Minibinder designs against bacterial ribosomal protein bL17

Target, large ribosomal subunit protein bL17: MARRQLGRTATHRKALIHNQVTDLLRHDRIVTTEAKAKEMRPVAERVITLGKRGDGLARRRAGAVLTDRDVLRRLFAEVAPRFRDRPGGYTRIVKLGPRLGDGARMAQIELVEGPAGEAIIEPAEAGDDASGGNADAAAKEDA

Starting minibinder, 73 residues: PEGETEEEKRRRTEFQLRLGWNFLQLLGKYGMSEDEVARKAQELFLEAEEMSFKEFVRELGRILIDFLKSISQ

Predicted structure:
């Protein structure tokens, strides 16, 4: 029954959610369990709403969630501008099915708007980061 | 792909994700480690939106061939 899933402490669960939100904003999409995707979704959307405000208080509050300064910068400079004209519903969950091993229901959570910025002079560096990034980190996070 | 609406792109990508996930789970059943399955899934899915369905299936085929070579040696 679902009760065994609650063996984690509230502090552990909060830290896990914060890391997942950080990874979502880093990569625009992540694969995780359906339960974790649903739990992190309101946190991710709140952080994006903070990114749309752009003031110092919003930045401090978003920084309490996001564990990486570069991702925090990305939120305000790149991610939030995509959603300027959208009042809400910034994420989508795609159900994938059970994984082998424990049979956990898996899903991809993703941002509904992709990068809107123009490549100006250095498209190759952006491409390299996008293609090779965080396989090791994704493997750690997604187990 | 050329001429694809945003809705068509979304539907294609979602189908690609489900197909790729089930395919990689099958390879896991035949011996690909759970860590490698997860790594391949993340890499493949980051690029899925930019692939036509034909390109995506071709990439699955490449993954299958490489896997079969690894277990036959």
């Amino acid at each position: 029954m679902a009760r065994r899933q609650l063996g984690r402490t509230a502090t552990h669960r909060k830290a896990l959610i914060h890391n997942q939100v950080t990874d979502l904003l880093r990569h625009d999409r992540i694969v995780t369990t359906e339960a974790k995707a649903k739990e992190m979704r309101p946190v991710a959307e709140r952080v994006i709403t903070l990114g749309k405000r752009g003031d110092g208080l919003a930045r401090r509050r978003a920084g309490a969630v996001l564990t990486d300064r570069d991702v925090l910068r990305r939120l305000f400079a790149e991610v939030a501008p995509r959603f300027r004209d959208r009042p809400g519903g910034y994420t989508r969950i795609v159900k994938l099915g059970p994984r082998l091993g424990d049979g956990a229901r898996m899903a991809q959570i993703e941002l509904v708007e992709g990068p809107a910025g123009e490549a100006i002079i250095e498209p190759a560096e952006a491409g390299d980061d996008a293609s090779g990034g965080n396989a090791d980190a994704a493997a750690k996070e997604d187990a | 792909p050329e001429g694809e609406t945003e809705e068509e792109k979304r539907r294609r990508t979602e189908f690609q994700l489900r197909l790729g996930w089930n395919f990689l789970q099958l390879l896991g059943k035949y011996g690909m480690s759970e860590d490698e399955v997860a790594r391949k899934a993340q890499e493949l899915f980051l690029e899925a939106e930019e692939m036509s369905f034909k390109e995506f299936v071709r990439e699955l085929g490449r993954i299958l061939i490489d896997f079969l070579k690894s277990i036959s040696q």

The target site consists mainly of strands, bearing Arg29 to Val31, Arg92, Val94 to Arg99, Met106, Gln108 and Glu110, with His27 on a helix and Leu100 in a loop. All structures and binding effects here are computed, not measured. Each design modifies the incumbent, the best binder so far. Changed residues are the binder's, and the residues they touch are the target's.

1. Alanine goes in place of Gly28 on helix 1, with methionine in place of Ala38 and asparagine in place of Gln42 on helix 2. The starting binder has no reliable placement from which to read contacts. Per the model, these changes greatly boost affinity, and the design becomes the incumbent. Met38 packs against target Val31 and Met106, while Ala28 grazes Leu100 and Asn42 grazes Ile30 and Val31. Methionine plausibly fills a hydrophobic patch and alanine may steady its helix, but their effects cannot be separated.

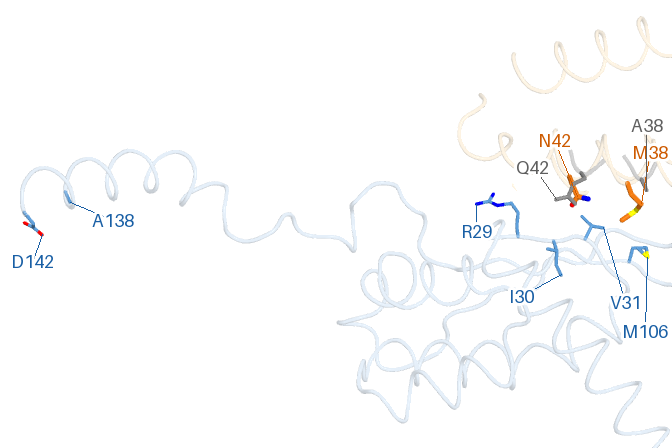
Asn42 and Met38 near target Arg29, Ile30, Val31 and Met106, with old side chains gray, new ones orange and target residues blue. Only one of the repeated predictions is pictured each time, with dashes for its possible hydrogen bonds; the text goes by what most predictions agree on, which may be fewer bonds.

2. Tyrosine goes in place of Trp21, which lies against target Leu96, Arg99 and Met106 and hydrogen-bonds to the Pro98 backbone. Lysine replaces Glu34, the salt-bridge partner of Arg99. Predicted binding falls far below the incumbent's, and no dependable pose remains. A smaller ring and a positive charge facing arginine could each be responsible.

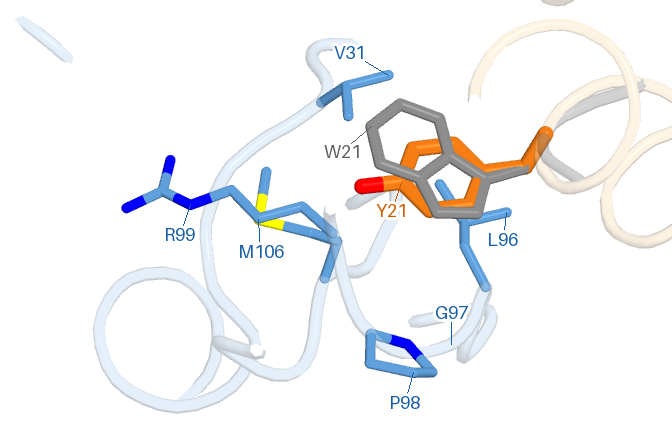
Tyrosine in place of Trp21, overlaid on the earlier pose beside target Leu96, Pro98, Arg99 and Met106.

3. Alanine goes in place of Met38, glutamine in place of Asn42 and glutamate in place of Ile65. Met38 covers target Val31 and Met106, Asn42 brushes Ile30 and Val31, and Ile65 on helix 3 has no lasting contact. The incumbent is expected to remain by far the better binder. Gln42 reaches His27, but neither Ala38 nor Glu65 engages the target. Lost methionine packing is a likely cost.

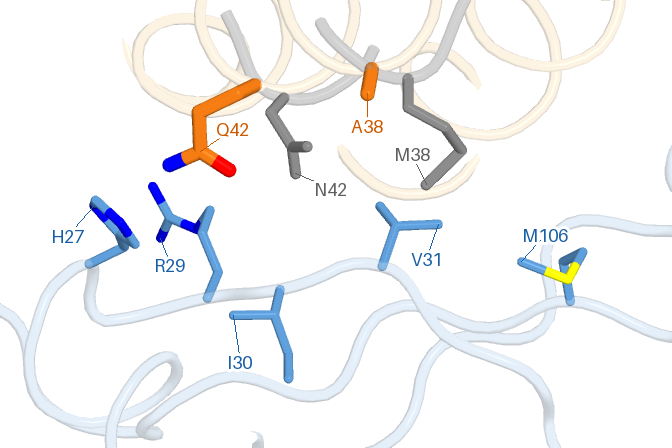
Gln42 and Ala38 with target His27, Ile30, Val31 and Met106.

4. Leucine goes in place of Phe45, which rests on target Val31 from helix 2. Modelled affinity is much lower than the incumbent's, and the binder's placement becomes uncertain. Leucine keeps the hydrophobic character, so its branched shape may fit poorly, though the contacts do not establish this.

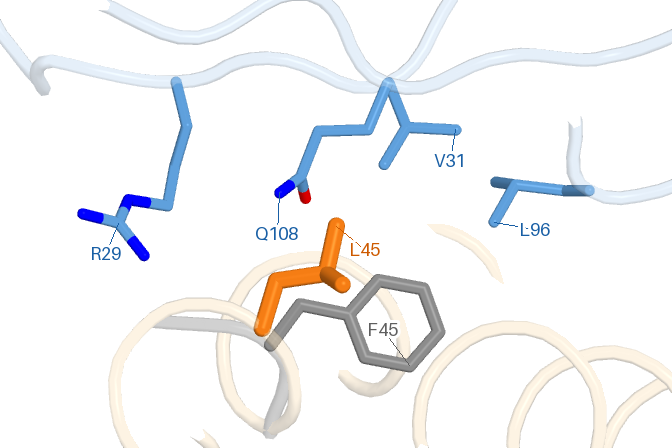
Leucine in place of Phe45, overlaid on the earlier pose beside target Arg29, Val31, Leu96 and Gln108.

5. Glutamate goes in place of Arg10, leucine in place of Phe15 and glutamate in place of Lys54. Only Arg10, on helix 1, consistently touches the target, lying against the like-charged Arg92. In the prediction, the set impairs binding. Glu10 gains a salt bridge to Arg92 and the other two stay off the interface, so the contacts leave the decline unexplained.

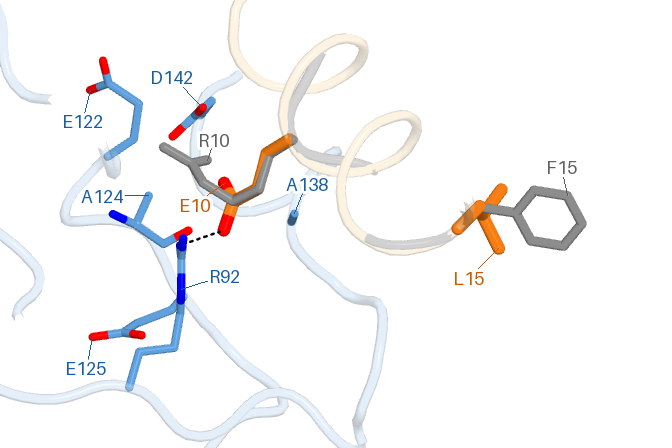
Glu10 and Leu15, with the old binder overlaid on the new pose and target residues including Arg92.

6. Isoleucine goes in place of Glu14, aspartate in place of Leu17 and tryptophan in place of Phe45. Glu14 and Leu17 both meet target Val94, Leu17 also meets Gln108, and Phe45 sits on Val31. The model indicates a large loss of affinity and finds no convincing pose. Aspartate may be costly against nonpolar Val94, although either other change could contribute.

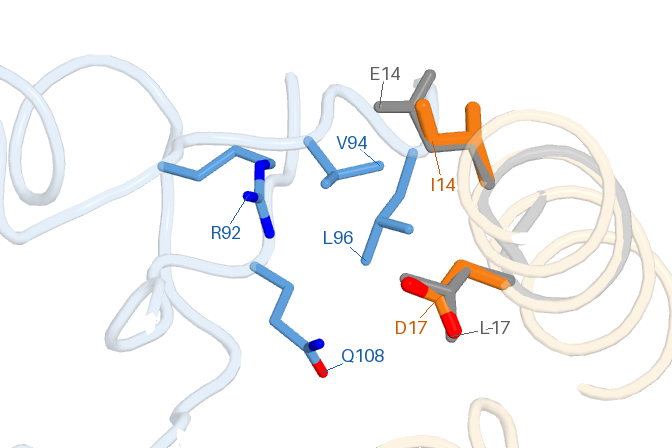
Ile14 and Asp17, overlaid on the earlier pose beside target Arg92, Val94, Leu96 and Gln108.

7. Tyrosine goes in place of Trp21, methionine in place of Ala28 and proline in place of Asn42. Trp21 contacts target Leu96, Pro98, Arg99 and Met106, while Ala28 skims Leu100 and Asn42 skims Ile30 and Val31. Computed binding puts this design far below the incumbent, with no settled pose. Tyrosine again shrinks the ring at position 21, and proline probably distorts helix 2.

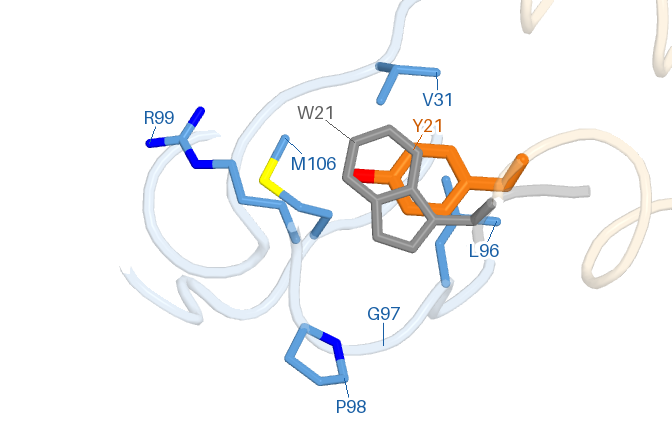
Tyrosine in place of Trp21 among target Val31, Leu96 to Arg99 and Met106.

8. Valine goes in place of Met38, which spans target Val31 and Met106. The incumbent is predicted to bind far better. Val38 makes no steady contact, and binder Trp21 picks up Val31 while losing its hydrogen bond to Pro98. This single change suggests that position 38 needs reach as well as hydrophobicity, consistent with the alanine in design 3.

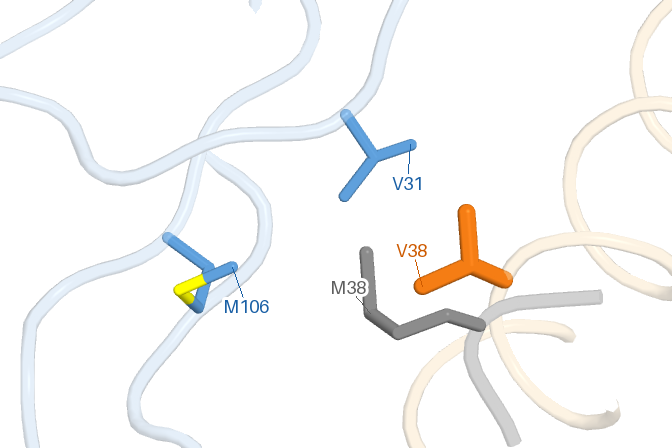
Valine in place of Met38 beside target Val31 and Met106.

9. Lysine goes in place of Leu46, which leans on target Arg29 from helix 2. Predicted affinity is higher, making this the new incumbent. Lys46 forms a backbone hydrogen bond with Arg29, and binder Trp21 adds one to the Gly97 backbone. A long, polar side chain may suit this edge of the site better than leucine.

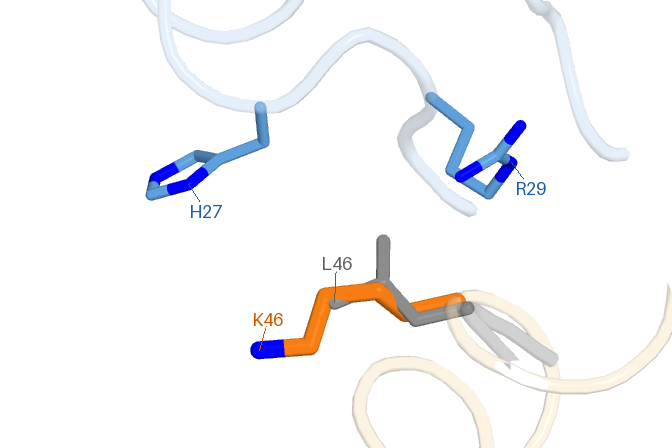
Lysine in place of Leu46 beside target His27 and Arg29.

10. Arginine goes in place of both Ala28 and Glu50, and glutamate in place of Lys54. Of these, only Ala28 has a regular partner, target Leu100. The changes appear to leave modelled binding about the same, and they are not kept. Arg28 still meets Leu100 and the other two remain free, while binder Glu49 loses its salt bridge to Arg29. Position 28 seems to have room for a larger residue.

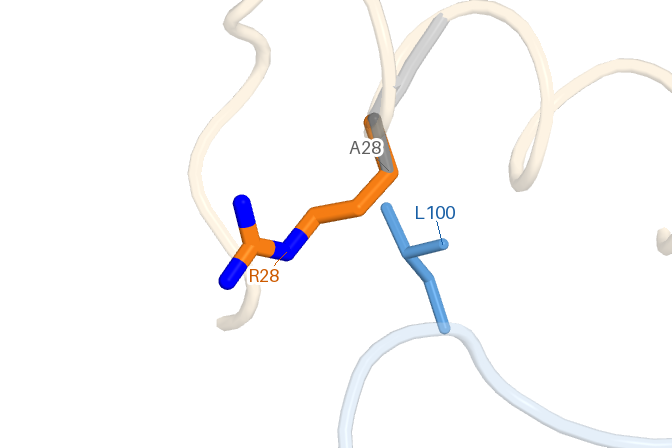
Arginine in place of Ala28 near target Leu100, with the old binder overlaid on the new pose.

11. Leucine goes in place of Arg18, methionine in place of Trp21 and phenylalanine in place of Ala41. Arg18 hydrogen-bonds to the target backbone at Lys95, the well-packed Trp21 does so at Gly97 and Pro98, and Ala41 just reaches Val31. Per the model, affinity drops sharply, and no trustworthy pose emerges. The new side chains cannot donate hydrogen bonds, and phenylalanine may crowd Val31.

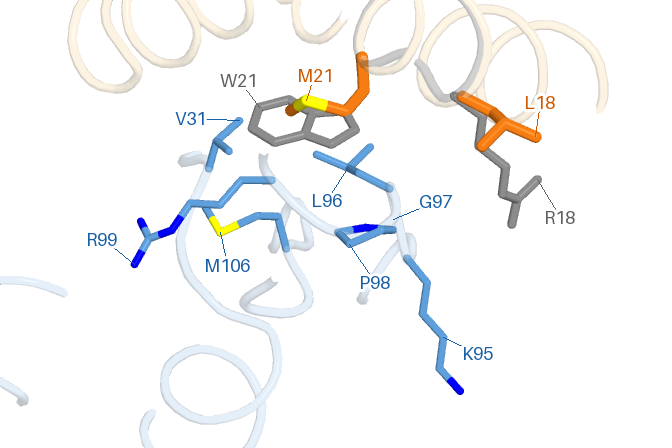
Met21 and Leu18, overlaid on the earlier pose beside target Lys95 to Arg99 and Met106.

12. Serine goes in place of Thr5, a loop residue with no stable target contact. The prediction places it about level with the incumbent, which stays. Ser5 is also off the interface, which probably explains the tolerance, although binder Met38 loses contact with Met106 and Glu49 loses its bridge to Arg29.

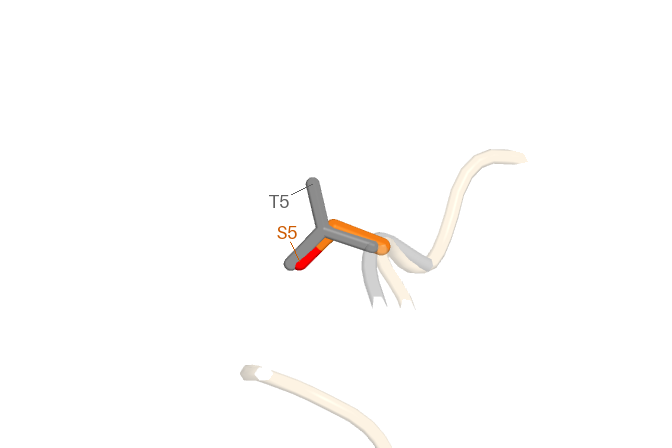
Serine in place of Thr5, with the old binder overlaid and no target residue near enough to draw.

13. Phenylalanine goes in place of Glu34, the helix 2 residue paired with target Arg99. The incumbent is expected to be the better binder. Phe34 only brushes Arg99, and binder Met38 slips off Met106. As with lysine in design 2, losing the negative charge opposite arginine is a plausible cost.

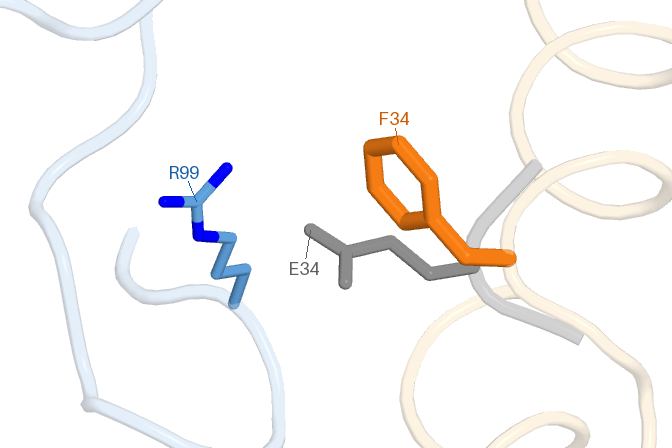
Phenylalanine in place of Glu34 beside target Arg99.

14. Glycine goes in place of Phe45, which now contacts target Val31, Leu96 and Gln108, and arginine in place of Lys46, which has the backbone hydrogen bond with Arg29. Computed affinity is higher, and both changes pass into the incumbent. Gly45 lightly touches Arg29 and Gln108, while Arg46 lies against His27. That new packing or a closer approach of the helix may outweigh the lost ring. Neither change is tested alone, and the contacts do not explain why leucine at 45 fares so differently.

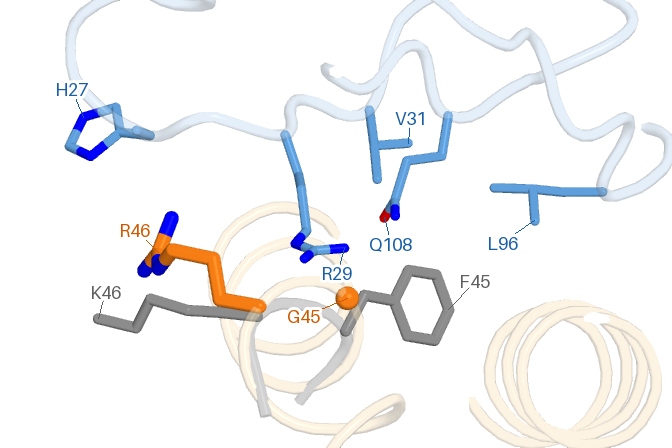
Gly45 and Arg46 with target His27, Arg29, Val31, Leu96 and Gln108.

15. Lysine goes in place of Arg18, now in glancing contact with target Val94, Lys95 and Leu96, and aspartate in place of Glu49, which bridges to Arg29. The pair appears to weaken predicted binding. Lys18 still skims Lys95 and Leu96, and Asp49 keeps the bridge. Both charges are preserved, so shorter reach may matter, but the contacts barely differ.

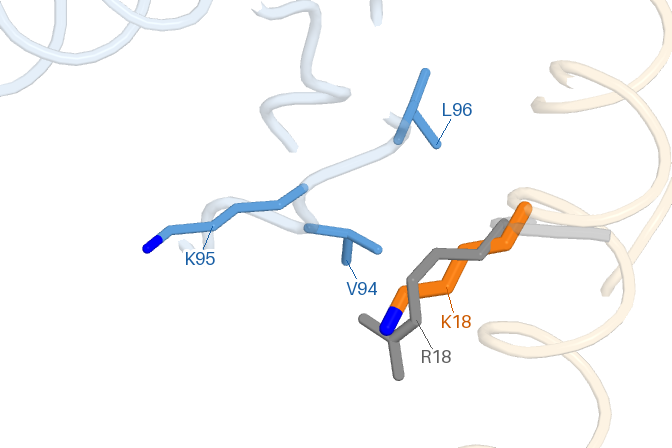
Lysine in place of Arg18 beside target Val94, Lys95 and Leu96.

16. Leucine goes in place of Lys9, lysine in place of Leu17 and arginine in place of Gln25, all on helix 1. Lys9 has no steady partner, Leu17 meets target Val94 and Gln108, and Gln25 rests on Arg99 while hydrogen-bonding to the Leu100 backbone. The model predicts much lower affinity. The pose shifts: Lys17 trades Val94 for a salt bridge to Glu110, Arg25 bonds to the Pro98 backbone instead, and Leu9 stays clear. The new polar contacts apparently do not repay the loss of the original fit.

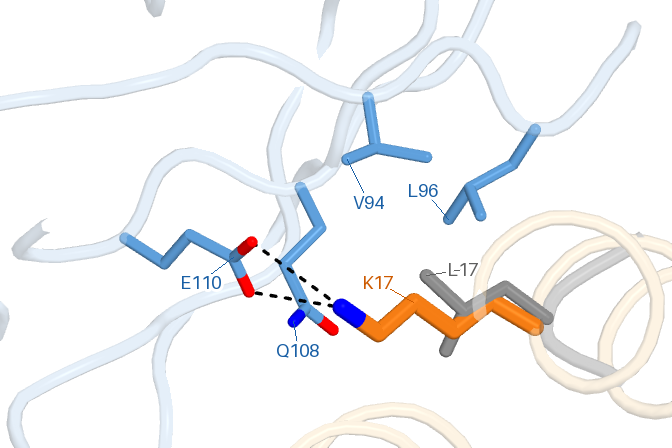
Lysine in place of Leu17 near target Val94, Gln108 and Glu110, with the old binder overlaid on the new pose.

17. Methionine goes in place of Asn42, which now both packs against target Val31 and hydrogen-bonds to its backbone. Modelled binding falls below the incumbent's. Met42 contacts Ile30 and Val31, and binder Gly45 gains a backbone hydrogen bond with Arg29. The lost asparagine hydrogen bond is probably worth more than these gains.

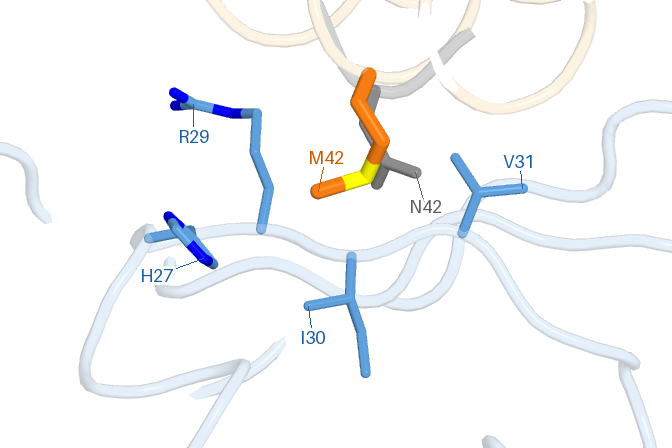
Methionine in place of Asn42 beside target Arg29, Ile30 and Val31.

18. Lysine goes in place of Glu14, proline in place of Leu17 and phenylalanine in place of Arg46. Glu14 and Leu17 cover target Val94, Leu17 also touches Gln108, and Arg46 meets His27. The incumbent is predicted to bind far better, and the variant cannot be placed reliably. Proline likely disrupts helix 1, though its share of the loss is unknown.

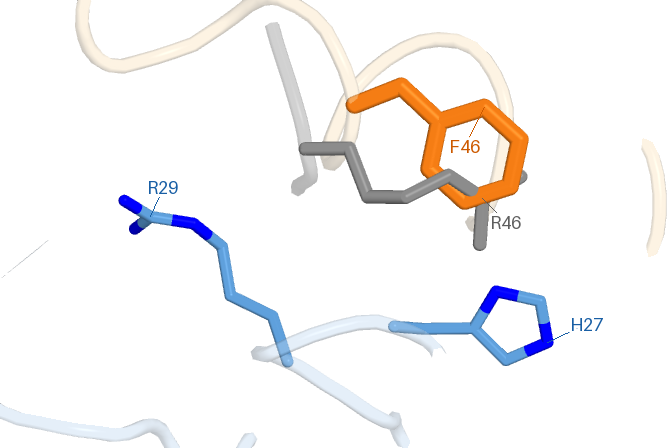
Phenylalanine in place of Arg46, overlaid on the earlier pose beside target His27 and Arg29.

The best overall is design 14, which carries Ala28, Met38, Asn42, Gly45 and Arg46. It has a confidently modelled interface and is predicted to bind far better than the start.

Final sequence: PEGETEEEKRRRTEFQLRLGWNFLQLLAKYGMSEDEVMRKANELGREAEEMSFKEFVRELGRILIDFLKSISQ

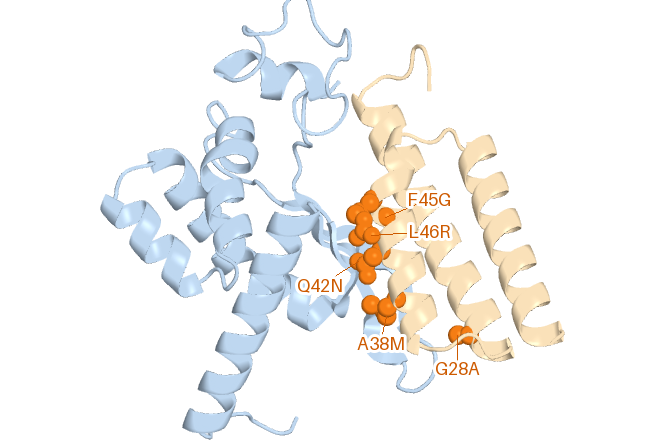
The final complex, with the target pale blue, the binder pale orange and side chains that differ from the start as orange spheres.

The predictions favor two helices covering the target's nonpolar strand residues, with polar contacts around them. On helix 1, they favor leucine at 17 against Val94, tryptophan at 21 for broad packing and a hydrogen bond to the Pro98 backbone, and glutamine at 25 for the Leu100 backbone, though these positions are only varied alongside others. On helix 2, single changes support an acid at 34 facing Arg99, a long hydrophobic residue at 38 over Val31 and Met106, asparagine at 42 for the Val31 backbone, and a long basic residue at 46. Glycine at 45 is supported only together with Arg46, while binder Ala41 and Glu49 complete the face against Val31 and Arg29. The predictions argue against shortening residue 38, leucine at 45, and combinations that replace Trp21, put a charge at 17 or introduce proline into either helix. A new salt bridge does not by itself promise better predicted binding.